Nanobody substitutions against a Saccharophagus degradans lipocalin-like protein

The target is a lipocalin-like domain-containing protein from Saccharophagus degradans, possibly one domain of it: MGCTQKVPTDSAALIGEWRLKAITYSDGEFRQMESGNRVEFTSTDIMESIKGYGKRRYSYSREDNVLVLTSGADKVVWSILSQQQDVLSVETPIGVYQLVKH

The starting binder is a nanobody (VHH): QVQLVESGGGLVQAGDSLTLSCAASGRTSSILNLGWFRQHPGKEREFVASIFVVDDSTYYADSVKGRFTISRDDVKNMVYLQMNSLKPEDTAVYYCAARARVRVDGVIRAKRYWGQGTQVTVSS

The predicted pose of the binder on its target:
Amino acid sequence: MGCTQKVPTDSAALIGEWRLKAITYSDGEFRQMESGNRVEFTSTDIMESIKGYGKRRYSYSREDNVLVLTSGADKVVWSILSQQQDVLSVETPIGVYQLVKH
Amino acid sequence: QVQLVESGGGLVQAGDSLTLSCAASGRTSSILNLGWFRQHPGKEREFVASIFVVDDSTYYADSVKGRFTISRDDVKNMVYLQMNSLKPEDTAVYYCAARARVRVDGVIRAKRYWGQGTQVTVSS
């Protein structure tokens, strides 16, 4: 019995502004985020505004659960770990973003 | 890289205080956060405390809140763990830890660095 379970791939569900609630790590380290930290998706761009890390804008493409972000010559890979209408977990180079839609 | 060297461990009695220190060197401008983990005998390393370089925000495991305080000295590239009201269950090897930005093959990522560890033993 072979069932393939996939994280939902509806890219329209990503569009909008997401509040960064926390950054978590597999080793138990975490950072609880205060208000004003956000990640925004448009159909073509990701914009993040995270206190201390500044503001960054990327163009992006999606294949399955993988987002390839590009800014100039640099690439950044984000991996969607779970995606629901109002809750999104994404593995990034900084850590796992715990996002809630606002 | 980043190199981390701990000091200040030792044998103390329950109720005592102890300060651990960690000196960071190398590419210290790439450091995102500094912290402490500990490893009890036969267990995996567990998070204790962290401090984020950008705003000095601090975070603690529930088991140490109110007893332990993390701080840093930016000029000296030092991070400290003040441990008060020590209990036998705090006995562990304590590791200084850093997370730093690196660029590998054109991809920006965060990398974890560890010190060698310092033993803290709390006798009853």

The site spans strands and loops of the target. The binder's Arg99 and Arg112, in CDR3, form salt bridges with the target's Asp27 and Glu29, while framework residues Phe37 and Phe47 cover the target's Asp27 to Phe30. CDR2 meets the target's Arg31, CDR1 its Tyr53, and CDR3 also its Asp74. Numbering is sequential along each chain and follows no antibody scheme. All structures and outcomes here are computed rather than measured, and real binding may differ.

If the binder takes on F52Q, Y59W and R99K, its engagement with the target is predicted to be greatly impaired. At the start, the binder's Phe52 lies against the target's Arg31, its Tyr59 runs along Phe30 to Gln32, and its Arg99 pairs with Asp27 and Glu29. The variant cannot be placed reliably, and no one substitution can be blamed.

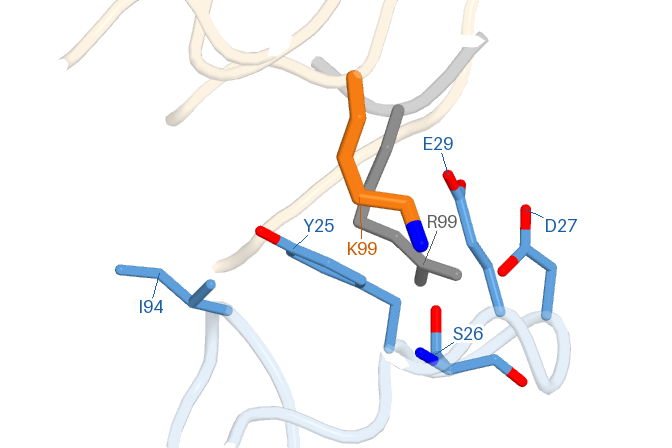
R99K is shown with the old side chain in gray, the new in orange, and target residues including Tyr25, Asp27 and Glu29 in blue. Here and below, any dashes link polar atoms that lie close in one sampled model; some don't hold up in repeat predictions, and the text doesn't count them.

The V54Y, Y59S and G106N variant is a better predicted binder than the starting design, and all three substitutions are carried forward. In CDR2, Tyr54 reaches the target's Tyr53 as well as Gly52, while Ser59 trades a hydrogen bond to the target's backbone at Gln32 for one at Phe30. In CDR3, where glycine only grazed the target's Asp74, Asn106 bonds backbone to backbone with its Lys75. The binder's Ser50 also gains a hydrogen bond to the target's Glu29. Any of these may contribute.

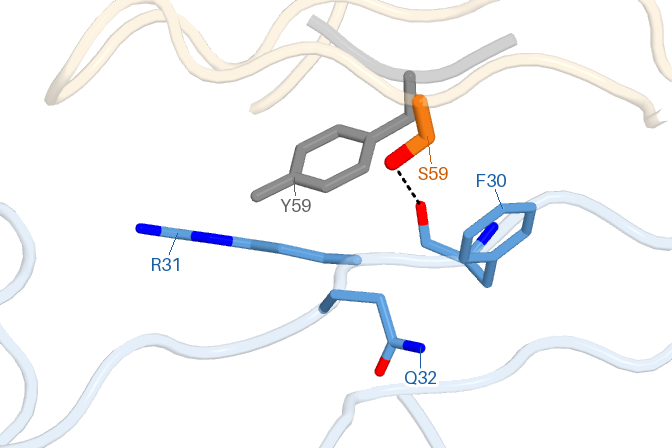
Y59S is shown with the target's Phe30, Arg31 and Gln32.

For N33S, S50L and F52L, the prediction in brief is much worse than the best design so far, with no dependable binding mode. Leucine cannot reproduce the hydrogen bond from the binder's Ser50 to the target's Glu29, nor the flat face that Phe52 offers the target's Arg31. Asn33, in CDR1, had only brushed Glu29.

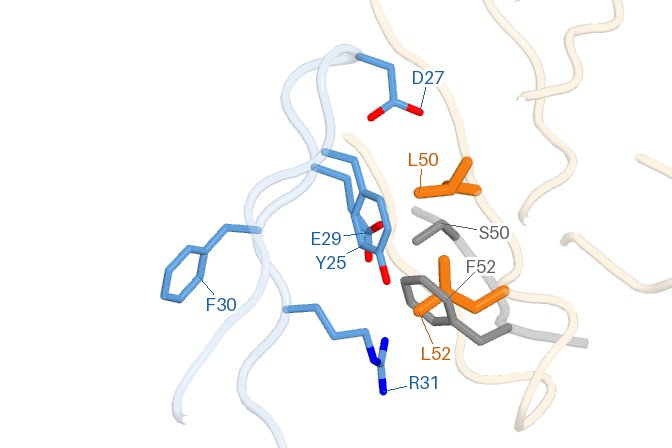
F52L and S50L are shown with the target's Glu29, Phe30 and Arg31.

Against the target, the S50G, D55I and I108E form is expected to perform far worse than the best design so far, and its placement is uncertain. CDR2 gives up the Ser50 hydroxyl and the charge through which Asp55 pairs with the target's Arg31. In CDR3, Glu108 may be repelled by the target's Asp74, which isoleucine skimmed.

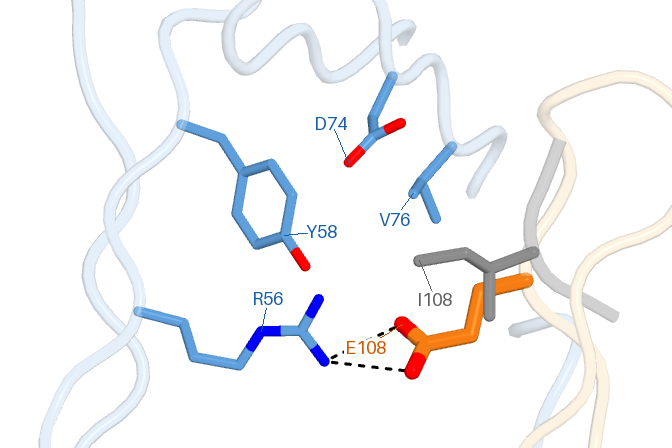
I108E is shown with the target's Arg56, Asp74 and Val76.

The predicted affinity conferred by N33R, Y54R and A110V trails that of the best design so far by a wide margin. The binder's Tyr54 had rested on the target's Gly52 and Tyr53, and Ala110, in CDR3, on the target's Ile94, with a backbone hydrogen bond to Pro93. Long arginines and a branched valine may fit poorly here, but there is no trustworthy complex to check.

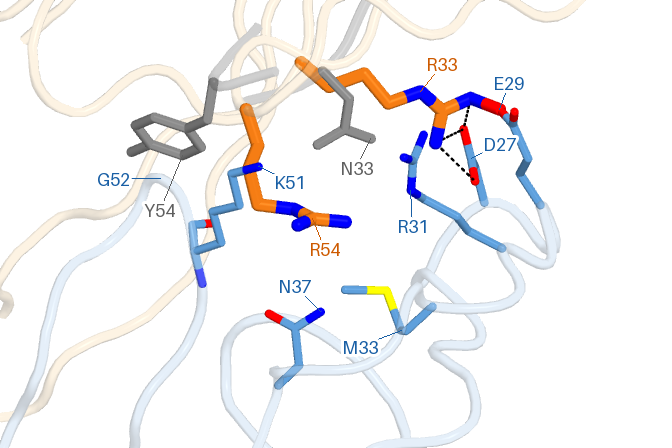
Y54R and N33R are shown with the target's Glu29, Lys51 and Gly52.

If the binder takes on F52I alone, its engagement is predicted to be severely impaired. No convincing complex forms, which suggests that a branched aliphatic side chain cannot replace the ring against the target's Arg31. Aromatic faces generally pair well with arginine's flat, charged end.

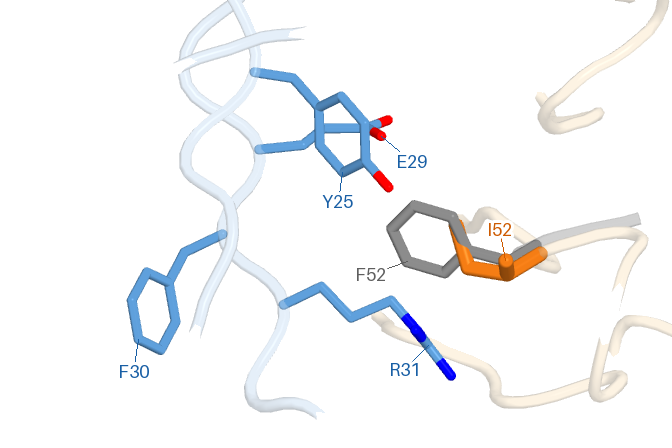
F52I is shown with the target's Glu29, Phe30 and Arg31.

The I108L variant is modelled as about as good a binder as the best design so far, and is not kept. Isoleucine lightly touched the target's Asp74, Lys75 and Pro93, whereas leucine settles against its Tyr53 and Arg56. The contacts do not explain why closer packing brings no gain.

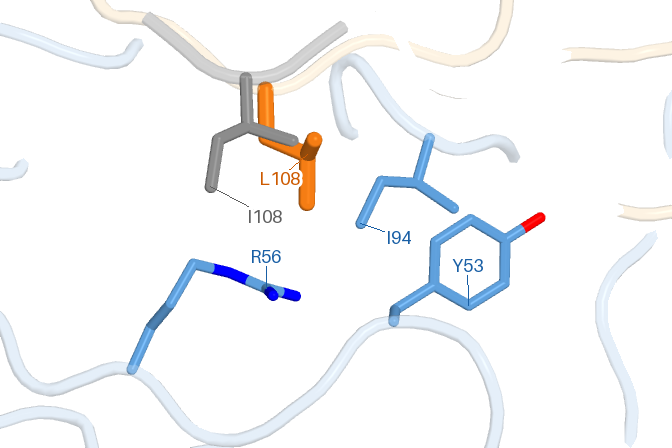
I108L is shown with the target's Tyr53, Arg56 and Ile94, the old binder laid onto the new pose.

Summed up, R99Y, V107L and A110I are predicted to be far worse, leaving the complex unresolved. Tyrosine lacks the charge that Arg99 offers the target's Asp27 and Glu29, and Ile110 may crowd the target's Pro93 and Ile94. Val107, also in CDR3, had only marginal contact with the target's Lys75.

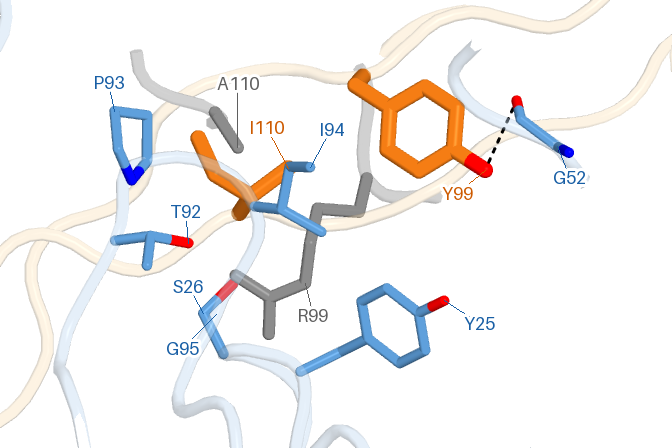
A110I and R99Y are shown with the target's Tyr25, Pro93 and Ile94.

The Y54W, S57K and S59D form is computed to perform much worse than the best design so far, with no reliable placement. Within CDR2, Lys57 brings a positive charge where serine grazed the target's Arg31, Asp59 replaces the hydroxyl bonded to the target's Phe30, and Trp54 enlarges the ring beside its Gly52 and Tyr53. Their effects cannot be separated.

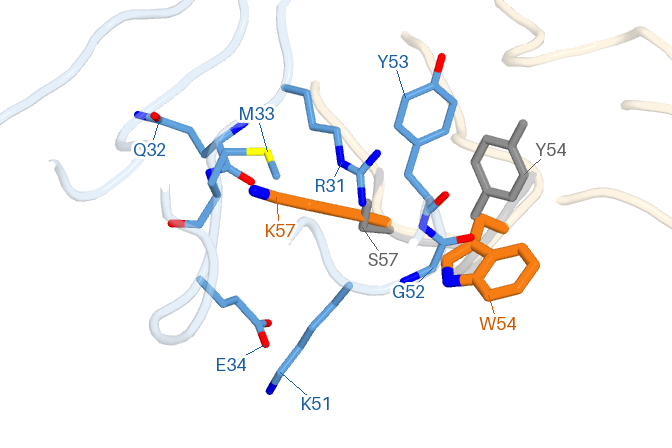
Y54W and S57K are shown with the target's Arg31, Gly52 and Tyr53, the variant laid onto the earlier pose.

The expected affinity conferred by Y54P, S59Y and R103K falls far below that of the best design so far. This step removes the Tyr54 ring, swaps out the serine bonded to the target's Phe30, and alters the CDR3 residue paired with the target's Asp74. The new contacts are too uncertain to identify a cause.

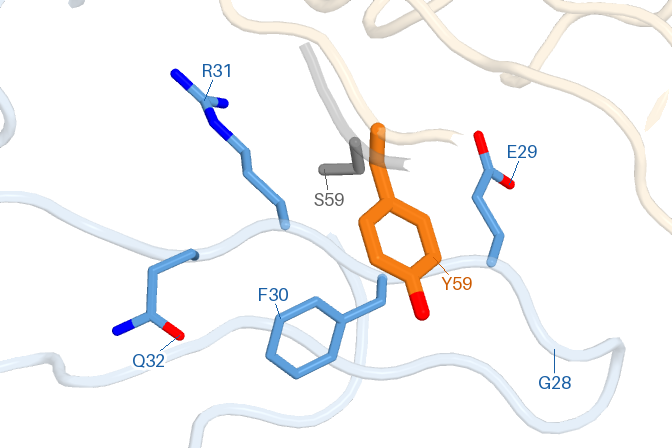
S59Y is shown with the target's Phe30, Arg31 and Gln32.

If the binder takes on N33S alone, its predicted engagement is roughly preserved, and Asn33 stays. Serine turns a faint contact with the target's Glu29 into a hydrogen bond, without evident benefit. The earlier loss involving N33S therefore probably came from the accompanying leucines.

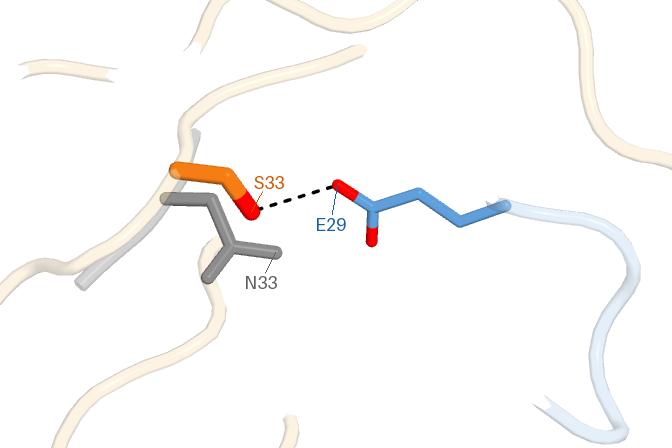
N33S is shown with the target's Glu29.

The F52L variant is a far worse predicted binder than the best design so far. Like isoleucine, leucine yields no credible complex, so hydrophobicity alone seems insufficient opposite the target's Arg31. This substitution could by itself account for the loss in the step that combined it with N33S and S50L.

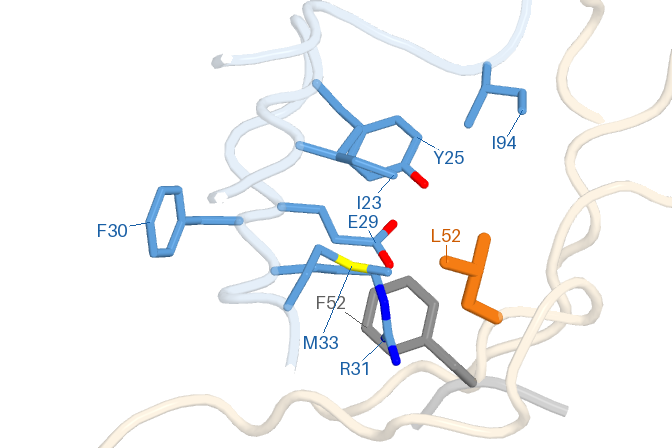
F52L is shown with the target's Tyr25, Arg31 and Met33.

For L32R, the prediction in brief is far better, and the substitution is carried forward. In CDR1, leucine leaned on the target's Tyr53. Arginine keeps that contact, extends it to Gly52 and hydrogen bonds to the Gly52 backbone, so its long chain and polar tip plausibly both help. CDR3 changes too: Asn106 now rests on the target's Asp74 and Val107 on its Val76 and Pro93, while the binder's Arg103 loses its salt bridge to Asp74.

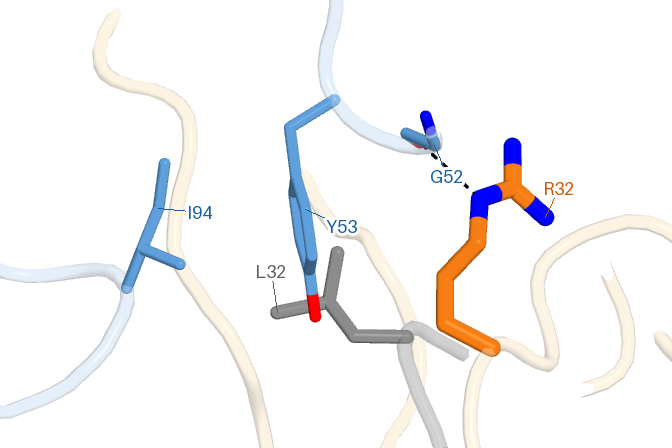
L32R is shown with the target's Gly52, Tyr53 and Ile94.

Against the target, the R99L form is expected to perform far worse than the best design so far, and finds no clear binding mode. Arginine lay on the target's Tyr25 and bridged Asp27 and Glu29. A shorter, neutral leucine cannot make those salt bridges, which probably explains the loss.

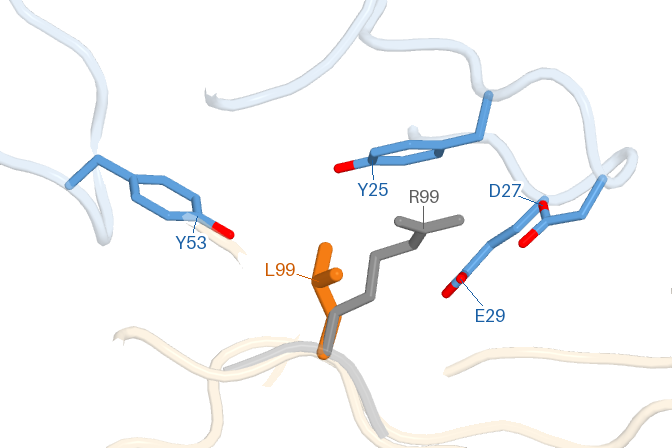
R99L is shown with the target's Tyr25, Asp27 and Glu29, the variant laid onto the earlier pose.

The predicted affinity conferred by Y54P exceeds that of the best design so far, and proline is kept. By this step the binder's Tyr54 sits against the target's Lys51, and proline does the same, while Ser50 loses its packing against the target's Glu29. These contacts do not explain the gain, though proline may stiffen CDR2 usefully. Its earlier poor showing may reflect the accompanying substitutions or the different background.

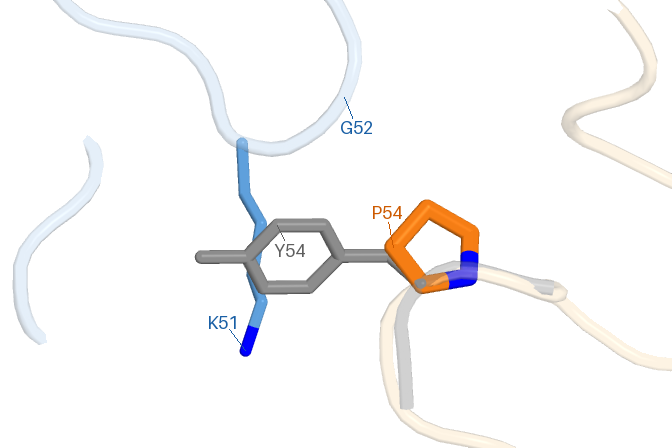
Y54P is shown with the target's Lys51 and Gly52.

If the binder takes on F52S, its engagement is predicted to be greatly impaired. Serine hydrogen bonds to the target's Arg31, apparently a poor exchange for the ring. The binder's Asn33 and Phe37 lose hold of the target's Glu29 and Asp27, and its Arg101 nears the target's like-charged Arg56. New packing by Ile108 and Ala110 on the target's Ile94 and Tyr25 does not appear to compensate.

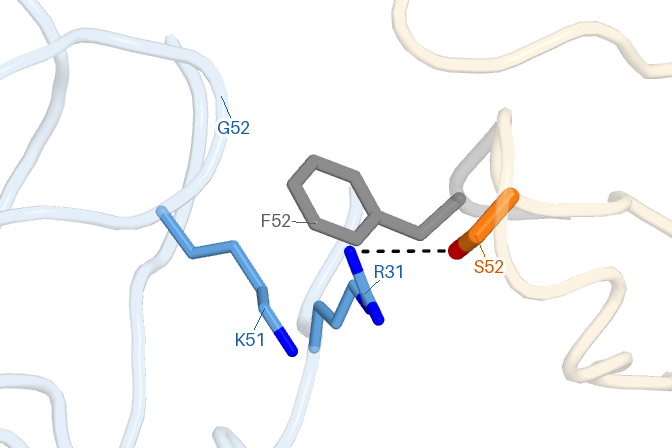
F52S is shown with the target's Arg31, Lys51 and Gly52.

The R32H, S59P and R99N variant is modelled as a much worse binder than the best design so far, with no secure placement. It replaces the side chains bonded to the target's backbone at Gly52 and Phe30, and removes Arg99's charge from beside the target's Asp27 and Glu29. Each could be costly.

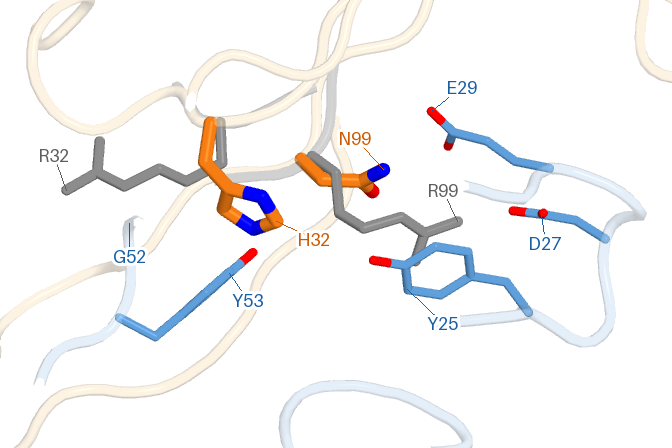
R32H and R99N are shown with the target's Asp27, Glu29, Gly52 and Tyr53, the variant laid onto the earlier pose.

The best design overall carries L32R, V54P, Y59S and G106N, and is predicted to bind far better than the start: QVQLVESGGGLVQAGDSLTLSCAASGRTSSIRNLGWFRQHPGKEREFVASIFVPDDSTSYADSVKGRFTISRDDVKNMVYLQMNSLKPEDTAVYYCAARARVRVDNVIRAKRYWGQGTQVTVSS

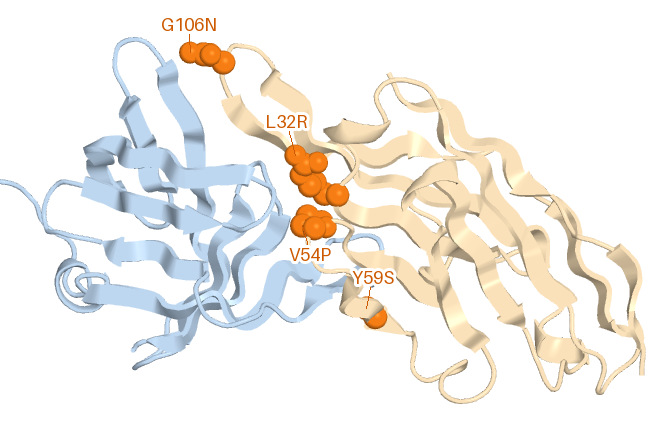
The whole final complex is shown with the target in pale blue, the binder in pale orange, and side chains that differ from the start as orange spheres.

Against this target, the predictions favor a binder with an aromatic Phe52 against the target's Arg31, a positive Arg99 at its Asp27 and Glu29, and a long, hydrogen-bonding Arg32 at its Gly52 and Tyr53. With Arg32 present, they prefer proline to tyrosine at binder position 54. The binder's Ser50, Ser59, Asn106 and Ala110 supply hydrogen bonds from compact residues, though these were changed only in combinations. Its Phe37, Phe47 and Arg112 also line the interface but were never varied, and positions 33 and 108 tolerate the conservative swaps tried. The predictions argue most clearly against aliphatic or small polar side chains at 52 and against giving up arginine at 99, and more tentatively against extra bulk at 110.